# Side-chain changes in a minibinder for ribosomal protein uL11

The starting design was an 82-residue minibinder, modelled against the large ribosomal subunit protein uL11 of a Candidatus Aenigmatarchaeota archaeon. All structures and binding effects described here were inferred by computation, and none was observed in an experiment.

Target sequence: MEKINLIVDAGKANLEQLSTKINSLGFNVNEIQKEINEKTKEFSGLKVNVTLILDKENKKYEIKVKAPSVADLVKKELGVELLKISEEDKQKGKTVIGNLSMKQVEKIAKIKAEELGEKDLKKVLKMVISSISTLQGVLIEGKRPKEILKDLKE

Starting binder: MSEKKKKLIDKIMDILLEAEDRKELVEELEKLIKESIKKDGYSIKEIIEAFKLFDLKPTIEPFNINIGNDEIYEFKIYLENQ

Modelled complex:
Amino acid sequence: MEKINLIVDAGKANLEQLSTKINSLGFNVNEIQKEINEKTKEFSGLKVNVTLILDKENKKYEIKVKAPSVADLVKKELGVELLKISEEDKQKGKTVIGNLSMKQVEKIAKIKAEELGEKDLKKVLKMVISSISTLQGVLIEGKRPKEILKDLKE
Amino acid sequence: MSEKKKKLIDKIMDILLEAEDRKELVEELEKLIKESIKKDGYSIKEIIEAFKLFDLKPTIEPFNINIGNDEIYEFKIYLENQ
């Protein structure tokens, strides 16, 4: 059983450099590439971790996609490349990188809930907001993430 | 998710909510890691998995053993944008 860890551009995976290895194990590299691209297309614009498991003896393969981090999903939702305020911007008084709507936070929570297999979406929502609270300069509905967490009581 | 893992997740969330600044956050998370190993019997893998759910990336290094009975790991927490 062969295990290959990949970082791909979501929806645009190119397995050409692995084609000889994958084909020599008895697998169709184009078929696998197409399936990776289908499984990752919702994360377009991000790099995602993919694990390809090739079982030559049983002639089967498995593709495991790890969802992007909360930080990466936040970057995508805000349209920024870095979650950092430059020293120049700080001297101009910038304290906020961006603001997420509750809908955007819920979208991120659904992605993480599917990855975790967790049915309690309210708990996953709290987990996502907690993770966002570690990102300086990111607001939710104009409030600090901790304020949103306190409002989610019960 | 297992009840053991849920308990660790709850403790992480409490620290994230209650810490007043990033220094306190890091100190409390590092304390939680040490206690989870020594008192609650979590494996290092379980701790890393739980912390990664919050984008917390603990660096775990073998402690050079100059103290008695147990292998001890040094833990460092690196927060995303700092």

The binder's first helix lay along the target, with Ile9 and Met13 against target Met127 and Asp10 in a salt bridge with target Lys123. Farther along, binder Leu16, Leu17 and Ala19 offered backbone hydrogen bonds to target Lys146. The binder's third helix placed Leu53 and Phe54 against target Met127 as well, and the loop residue after them, Asp55, reached target Ser69, Val70, Ala71 and Ser131. Binder Arg22, Glu80 and Asn81 made further contacts around target Thr134, Leu135 and Gln136.

Each mutant was made from the best design so far and compared with it.

## K6F + A19V + F54A

Binder Lys6 only grazed target Glu118 and Lys123, Ala19 hydrogen-bonded to target Lys146 through its backbone, and Phe54 rested on target Met127, Ser130 and Ser131. The mutant ranked far lower and had no reliable bound model. Cutting the Phe54 ring back to a methyl group could have left a cavity, though the other changes may also have contributed.

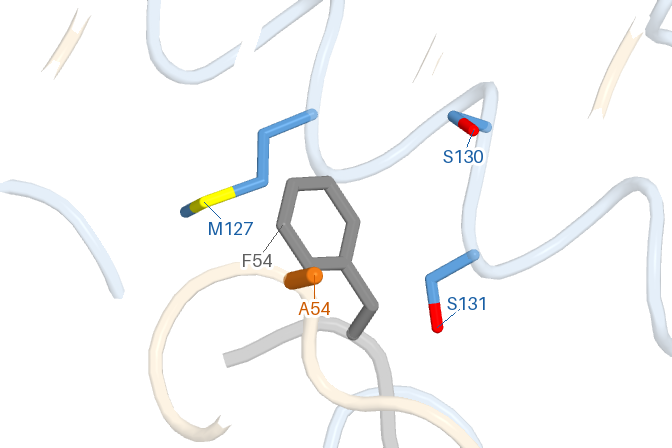
F54A beside target Met127, Ser130 and Ser131, with the old side chain in gray, the new one in orange and target residues in blue. Only one of the repeated predictions is pictured each time, with dashes for its possible hydrogen bonds; only those that persist from model to model count as bonds in the text.

## I9S + A19P + Q82N

Binder Ile9 lay against target Met127, Ala19 made its backbone bond to target Lys146, and Gln82 had no lasting contact. These changes were predicted to weaken binding greatly, and the binder's placement became uncertain. Serine offers little nonpolar surface to a methionine, and proline restricts the backbone, so either could have been responsible.

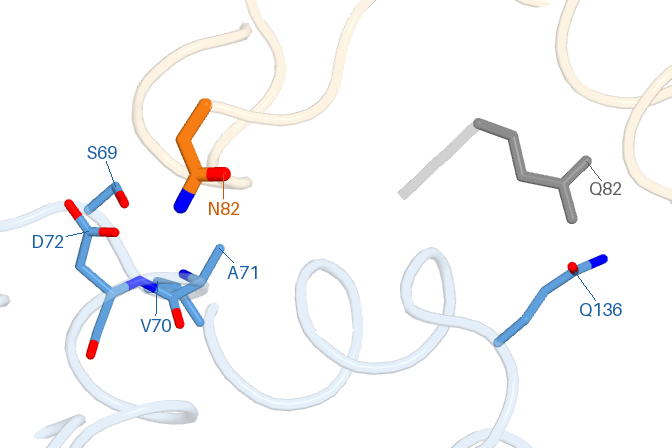
Q82N laid onto the earlier design's pose, near target Ser69, Val70, Ala71, Asp72 and Gln136.

## L17D + F54L + D55Y

Binder Leu17 touched target Lys146, Leu149 and Lys150, Phe54 covered target Met127, and Asp55 hydrogen-bonded to target Ser131 and the backbone of target Val70 and Ala71. Predicted affinity decreased sharply. No dependable complex emerged, perhaps because the mutant put a charge on a nonpolar contact, shrank another and crowded a polar site all at once.

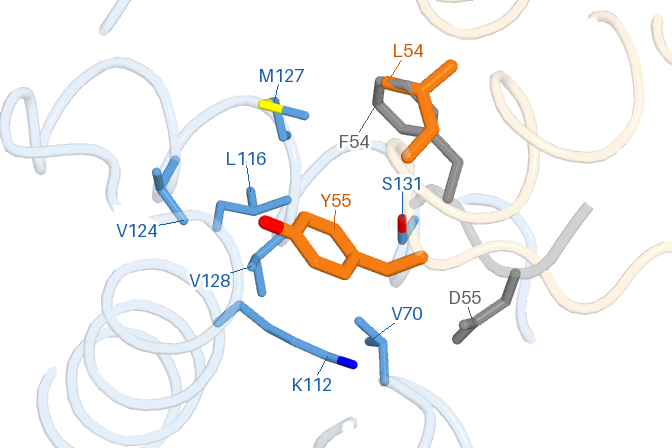
D55Y and F54L, with target residues including Val70, Leu116, Met127 and Ser131.

## L17E

Here binder Leu17 was changed alone, at its contact with target Leu149 and the flanking Lys146 and Lys150. The mutant ranked lower, without a well-defined pose. Glutamate might seem a natural partner for lysines, but their long hydrocarbon stems, together with the leucine, probably formed a surface better suited to nonpolar packing.

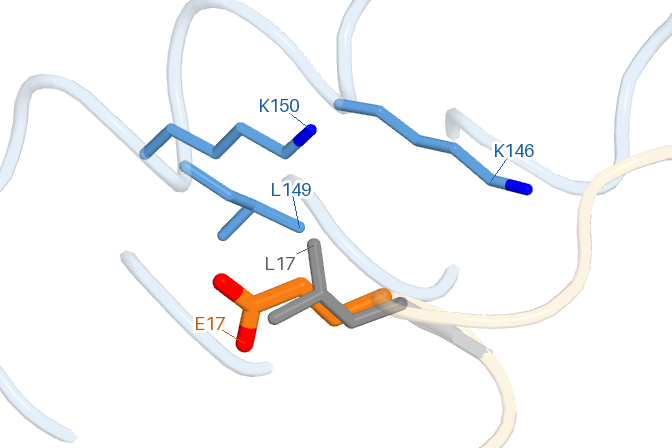
L17E beside target Lys146, Leu149 and Lys150.

## R22Y

Arg22, in the binder's second helix, hydrogen-bonded to the backbone of target Thr134 and leaned on target Gln136. Tyrosine was predicted to diminish binding severely, and the mutant could not be placed with confidence. A rigid ring presumably could not reproduce the reach and hydrogen bonding of arginine.

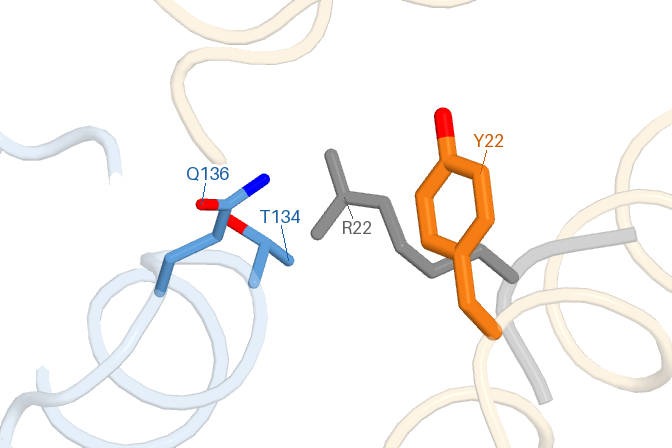
R22Y near target Thr134 and Gln136.

## L17F

Binder Leu17, lying across target Lys146, Leu149 and Lys150, was this time replaced by an aromatic residue. The mutant ranked higher and became the best design so far. Phe17 kept the backbone bond to target Lys146 and packed against target Leu149 and Lys150. It gained no new partner, so the contacts alone did not explain the result, but a broad ring may have covered that surface more fully.

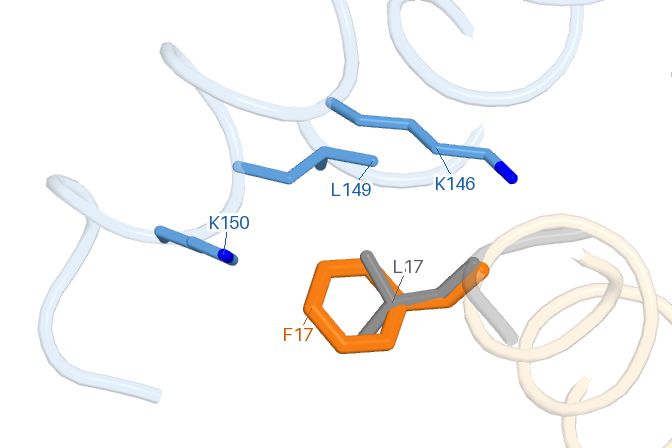
L17F beside target Lys146, Leu149 and Lys150.

## L56H

Leu56, in the binder's first strand, made only glancing contact with target Thr134. With histidine there, predicted affinity decreased steeply and no trustworthy pose remained. So small a contact hardly accounted for the loss; the leucine may instead have supported the binder's own fold next to Phe54 and Asp55.

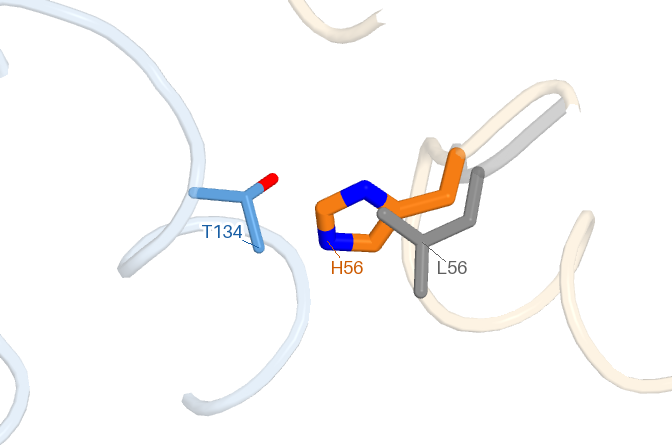
L56H laid onto the earlier design's pose, near target Thr134.

## D70E

Asp70, in the binder's second strand, had no persistent contact with the target. Predicted affinity was essentially unchanged, and the change was not kept. Glu70 also stayed clear of the target, as might be expected for a conservative swap outside the interface. Elsewhere in this model, binder Lys52 came close to target Lys66, bringing like charges together.

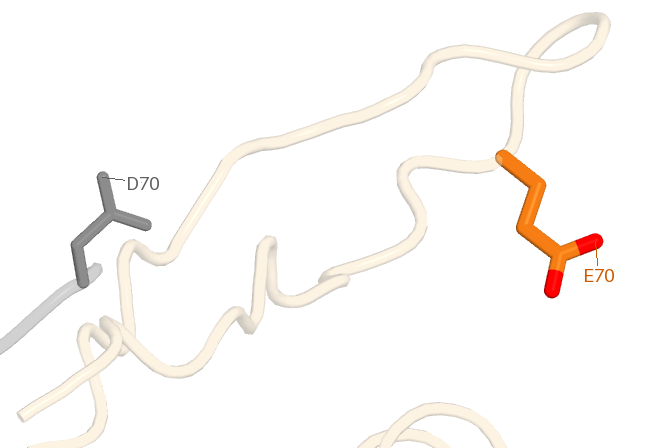
D70E with the old binder laid onto the new pose and no target residue close enough to draw.

## K6S + K52E + D70E

In the best design so far, binder Lys6 formed a salt bridge with target Glu118, while Lys52 and Asp70 had no stable partners on the target. The combination was predicted to strengthen binding, and all three changes were carried forward alongside L17F.

Ser6 hydrogen-bonded to target Lys123 through both side chain and backbone, Glu52 formed a salt bridge with target Lys66, and the backbone of binder Met1 gained a bond to target Glu118. Glu70 still made no lasting contact. Since D70E alone had been neutral, the gain more likely came from giving the target's lysines complementary partners, but K6S and K52E could not be separated.

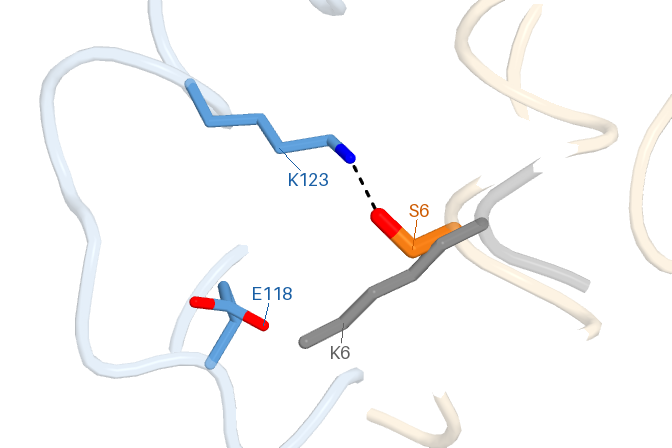
K6S near target Glu118 and Lys123.

## M13I + A19L + F54Y

Binder Met13 lay on target Lys126 and Met127, Ala19 bonded to target Lys146 through its backbone, and Phe54 sat over target Met127, Ser130 and Ser131. This mutant ranked much lower, with its position on the target unresolved. Branching at position 13, bulk at 19 or an added hydroxyl at 54 could each have disturbed a close fit.

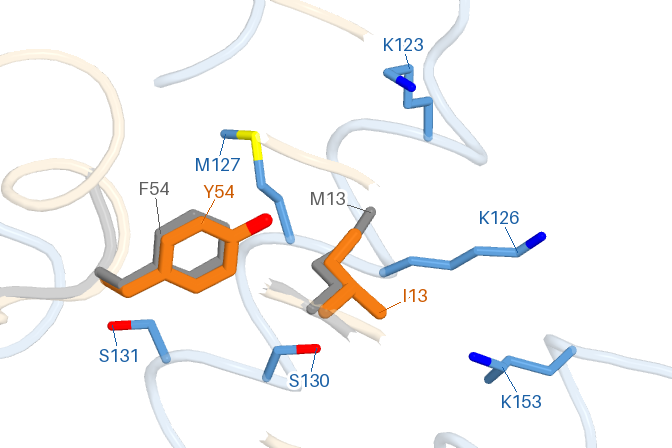
F54Y and M13I, with target residues including Lys126, Met127, Ser130 and Ser131.

## P62E

Pro62 belonged to the binder's first strand and did not regularly touch the target. The mutant ranked about level with the best design so far and was set aside. Glu62 found no partner either, which probably explained the indifference, although binder Asp55 lost its packing against target Ala71.

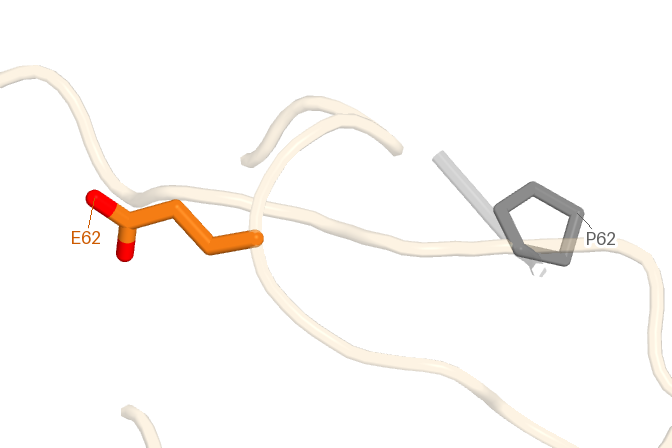
P62E with the old binder laid onto the new pose and no target residue within drawing range.

## F17M

Binder Phe17 now touched target Lys146, Leu149, Lys150 and Lys153, and its backbone bonded to that first lysine. Methionine was predicted to weaken binding substantially. Met17 reached only target Lys150 and Lys153, losing both Leu149 and the backbone bond. Binder Ser6 also lost its backbone bond to target Lys123, and Asp55 its packing on target Ala71. Being nonpolar was apparently not enough here, as a slim, flexible chain covered less of the patch.

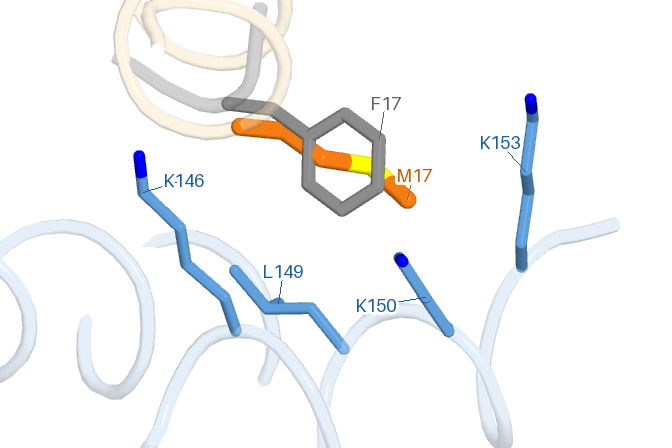
F17M among target Lys146, Leu149, Lys150 and Lys153.

## L16R + L53K + F54Y

Binder Leu16 rested on target Ser130 and Thr134, Leu53 on target Leu116 and Met127, and Phe54 on target Met127 and the nearby serines. Predicted affinity decreased greatly, and no convincing bound arrangement was found. Burying positive charges against a lysine-rich target was a plausible cause, though F54Y may have shared the blame.

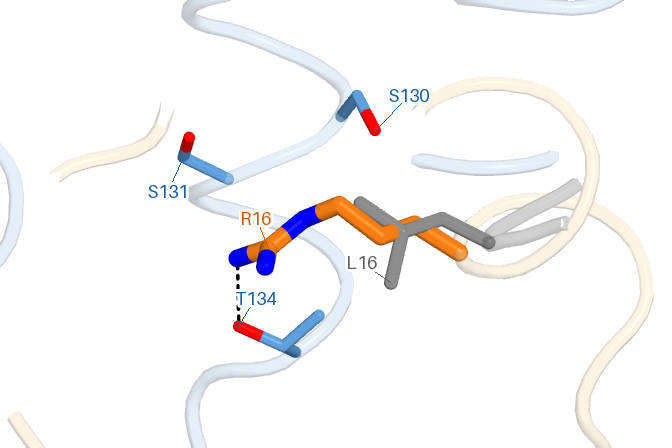
L16R near target Ser130, Ser131 and Thr134.

## I9L + M13I + F54Y

Binder Ile9, Met13 and Phe54 all converged on target Met127. Replacing them with close chemical relatives was predicted to diminish binding drastically. The pose became unreliable, suggesting that shape mattered here as well as hydrophobicity. M13I and F54Y had appeared together in an earlier low-ranking mutant, but neither had been tested alone.

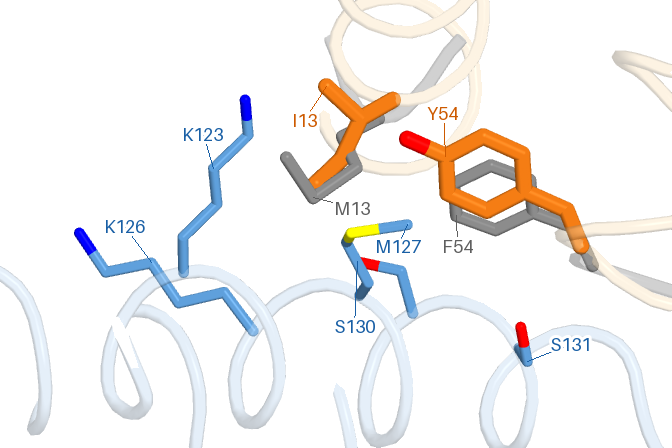
F54Y and M13I around target Lys123, Lys126, Met127, Ser130 and Ser131.

## S6K + M13N + F17L

Binder Ser6 hydrogen-bonded to target Lys123, Met13 covered target Lys126 and Met127, and Phe17 occupied the patch around target Leu149. Two of these changes restored starting residues. The mutant ranked far below the best design so far and lacked a credible pose. Undoing earlier changes probably cost something, and a short, polar asparagine seemed a poor neighbour for target Met127.

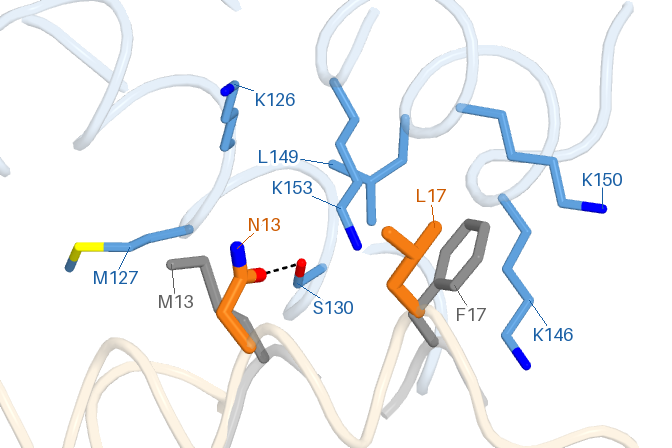
F17L and M13N, with target residues including Lys126, Met127, Lys146, Leu149 and Lys150.

## M1K + I9W + F17Q

Binder Met1 touched target Glu118 and bonded to it through its backbone, Ile9 met target Met127, and Phe17 spanned target Leu149 and the surrounding lysines. The set was predicted to weaken binding by a wide margin. Lys1 held no lasting contact, Trp9 packed against target Leu116 and Met127, and Gln17 retained only target Leu149. Losses at both ends of the first helix may have outweighed the tryptophan's extra reach, or its bulk may itself have been harmful.

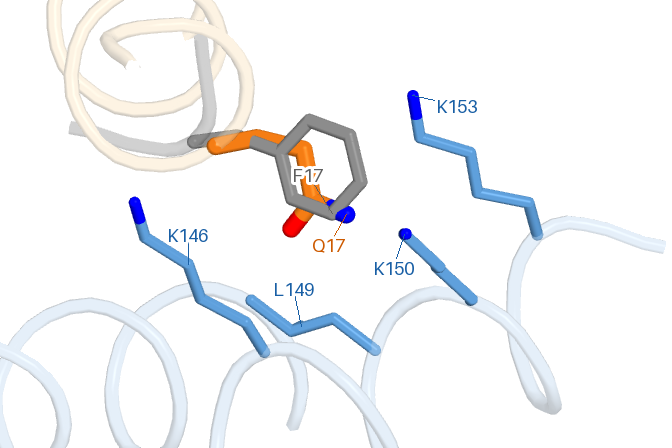
F17Q among target Lys146, Leu149, Lys150 and Lys153.

## F17I

Binder Phe17, with its contacts to target Lys146, Leu149, Lys150 and Lys153, was exchanged for a branched aliphatic residue. A large decrease in predicted affinity followed. Ile17 touched only target Leu149 and no longer bonded to target Lys146, while binder Met1 lost its backbone bond to target Glu118. Like methionine, isoleucine seemed unable to span the surface that the ring had covered.

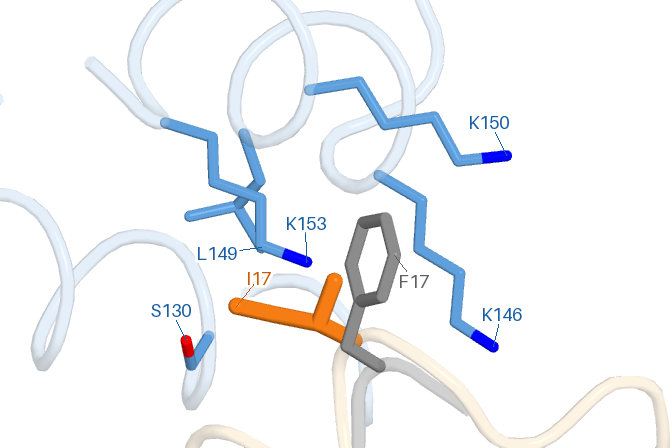
F17I with target Ser130, Lys146, Leu149, Lys150 and Lys153.

## D55N

Binder Asp55 sat against target Ala71, hydrogen-bonding to that residue's backbone and to target Ser131. Asparagine was predicted to boost binding, and this mutant became the best design so far. Asn55 kept those contacts, added hydrogen bonds to target Thr134 and the backbone of target Ser131, and packed against target Leu135. An amide can donate hydrogen bonds as well as accept them and is easier to bury than a carboxylate, which probably suited this uncharged site.

Other contacts shifted too. Binder Met1 settled against target Leu116 and Lys123 and made a backbone-to-backbone bond with target Gly117. Meanwhile, binder Leu16 left target Ser130, and the backbone bonds from binder Ser6 to target Lys123 and from binder Phe54 to target Ser131 disappeared.

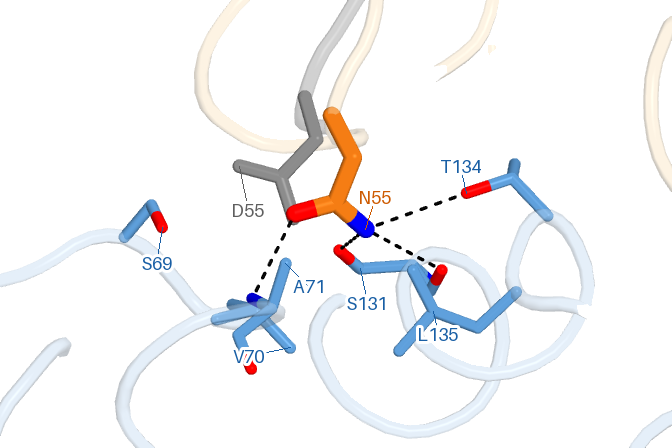
D55N among target Ser69, Val70, Ala71, Ser131, Thr134 and Leu135.

## M1W

Binder Met1 lay against target Leu116, Glu118 and Lys123, with backbone bonds to target Gly117 and Glu118. The tryptophan mutant ranked lower. Trp1 extended to target Val124 and Met127 but gave up the bond to target Gly117. Binder Ile9 also lost target Met127, Asp10 lost its salt bridge with target Lys123, and Asn81 lost a bond to the backbone of target Thr134. The large ring appeared to win its contacts by displacing existing ones.

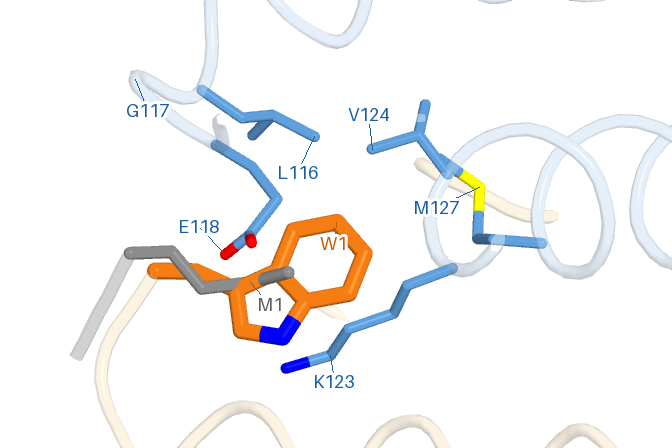
M1W among target Leu116, Gly117, Glu118, Lys123, Val124 and Met127.

## The final design

The best design overall carried K6S + L17F + K52E + D55N + D70E. It ranked far higher than the starting design, and its interface was predicted with confidence.

Final binder: MSEKKSKLIDKIMDILFEAEDRKELVEELEKLIKESIKKDGYSIKEIIEAFELFNLKPTIEPFNINIGNEEIYEFKIYLENQ

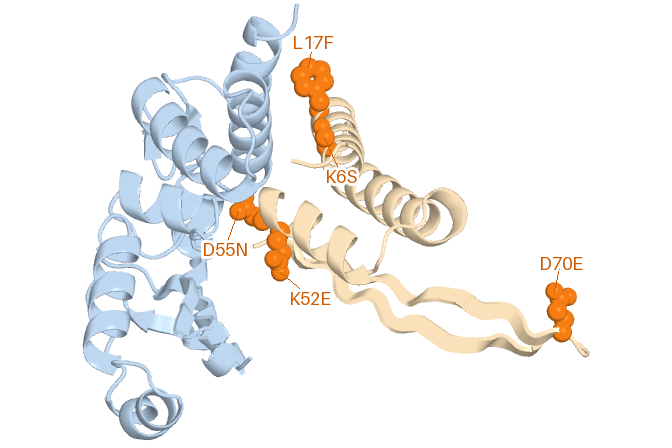
The whole final complex, with the target in pale blue, the binder in pale orange and side chains that differ from the start as orange spheres.

## What the target wants from a binder

The predictions favored a close-fitting nonpolar cluster around target Met127, supplied by binder Ile9, Met13, Leu53 and Phe54, with Leu16 nearby on target Thr134. Every mutant that altered these residues ranked much lower, though always with several changes at once, so their individual importance remained uncertain.

At binder position 17, the predictions favored phenylalanine against target Leu149 and Lys150, with the backbone at positions 16, 17 and 19 bonding to target Lys146. Leucine, methionine and isoleucine did less well at 17, and an acid did poorly despite the nearby lysines. At position 55, a small neutral amide was preferred for the site formed by target Ala71, Ser131, Thr134 and Leu135.

Around the edge, the favored design paired binder Ser6 and Asp10 with target Lys123, and binder Glu52 with target Lys66, although none of these was tested singly. Binder positions 62 and 70 tolerated glutamate without benefit. The predictions argued against adding charge to the nonpolar contacts, placing tryptophan at position 1, and replacing binder Arg22 with tyrosine or Leu56 with histidine, even though those last two residues were not among the final design's main contacts.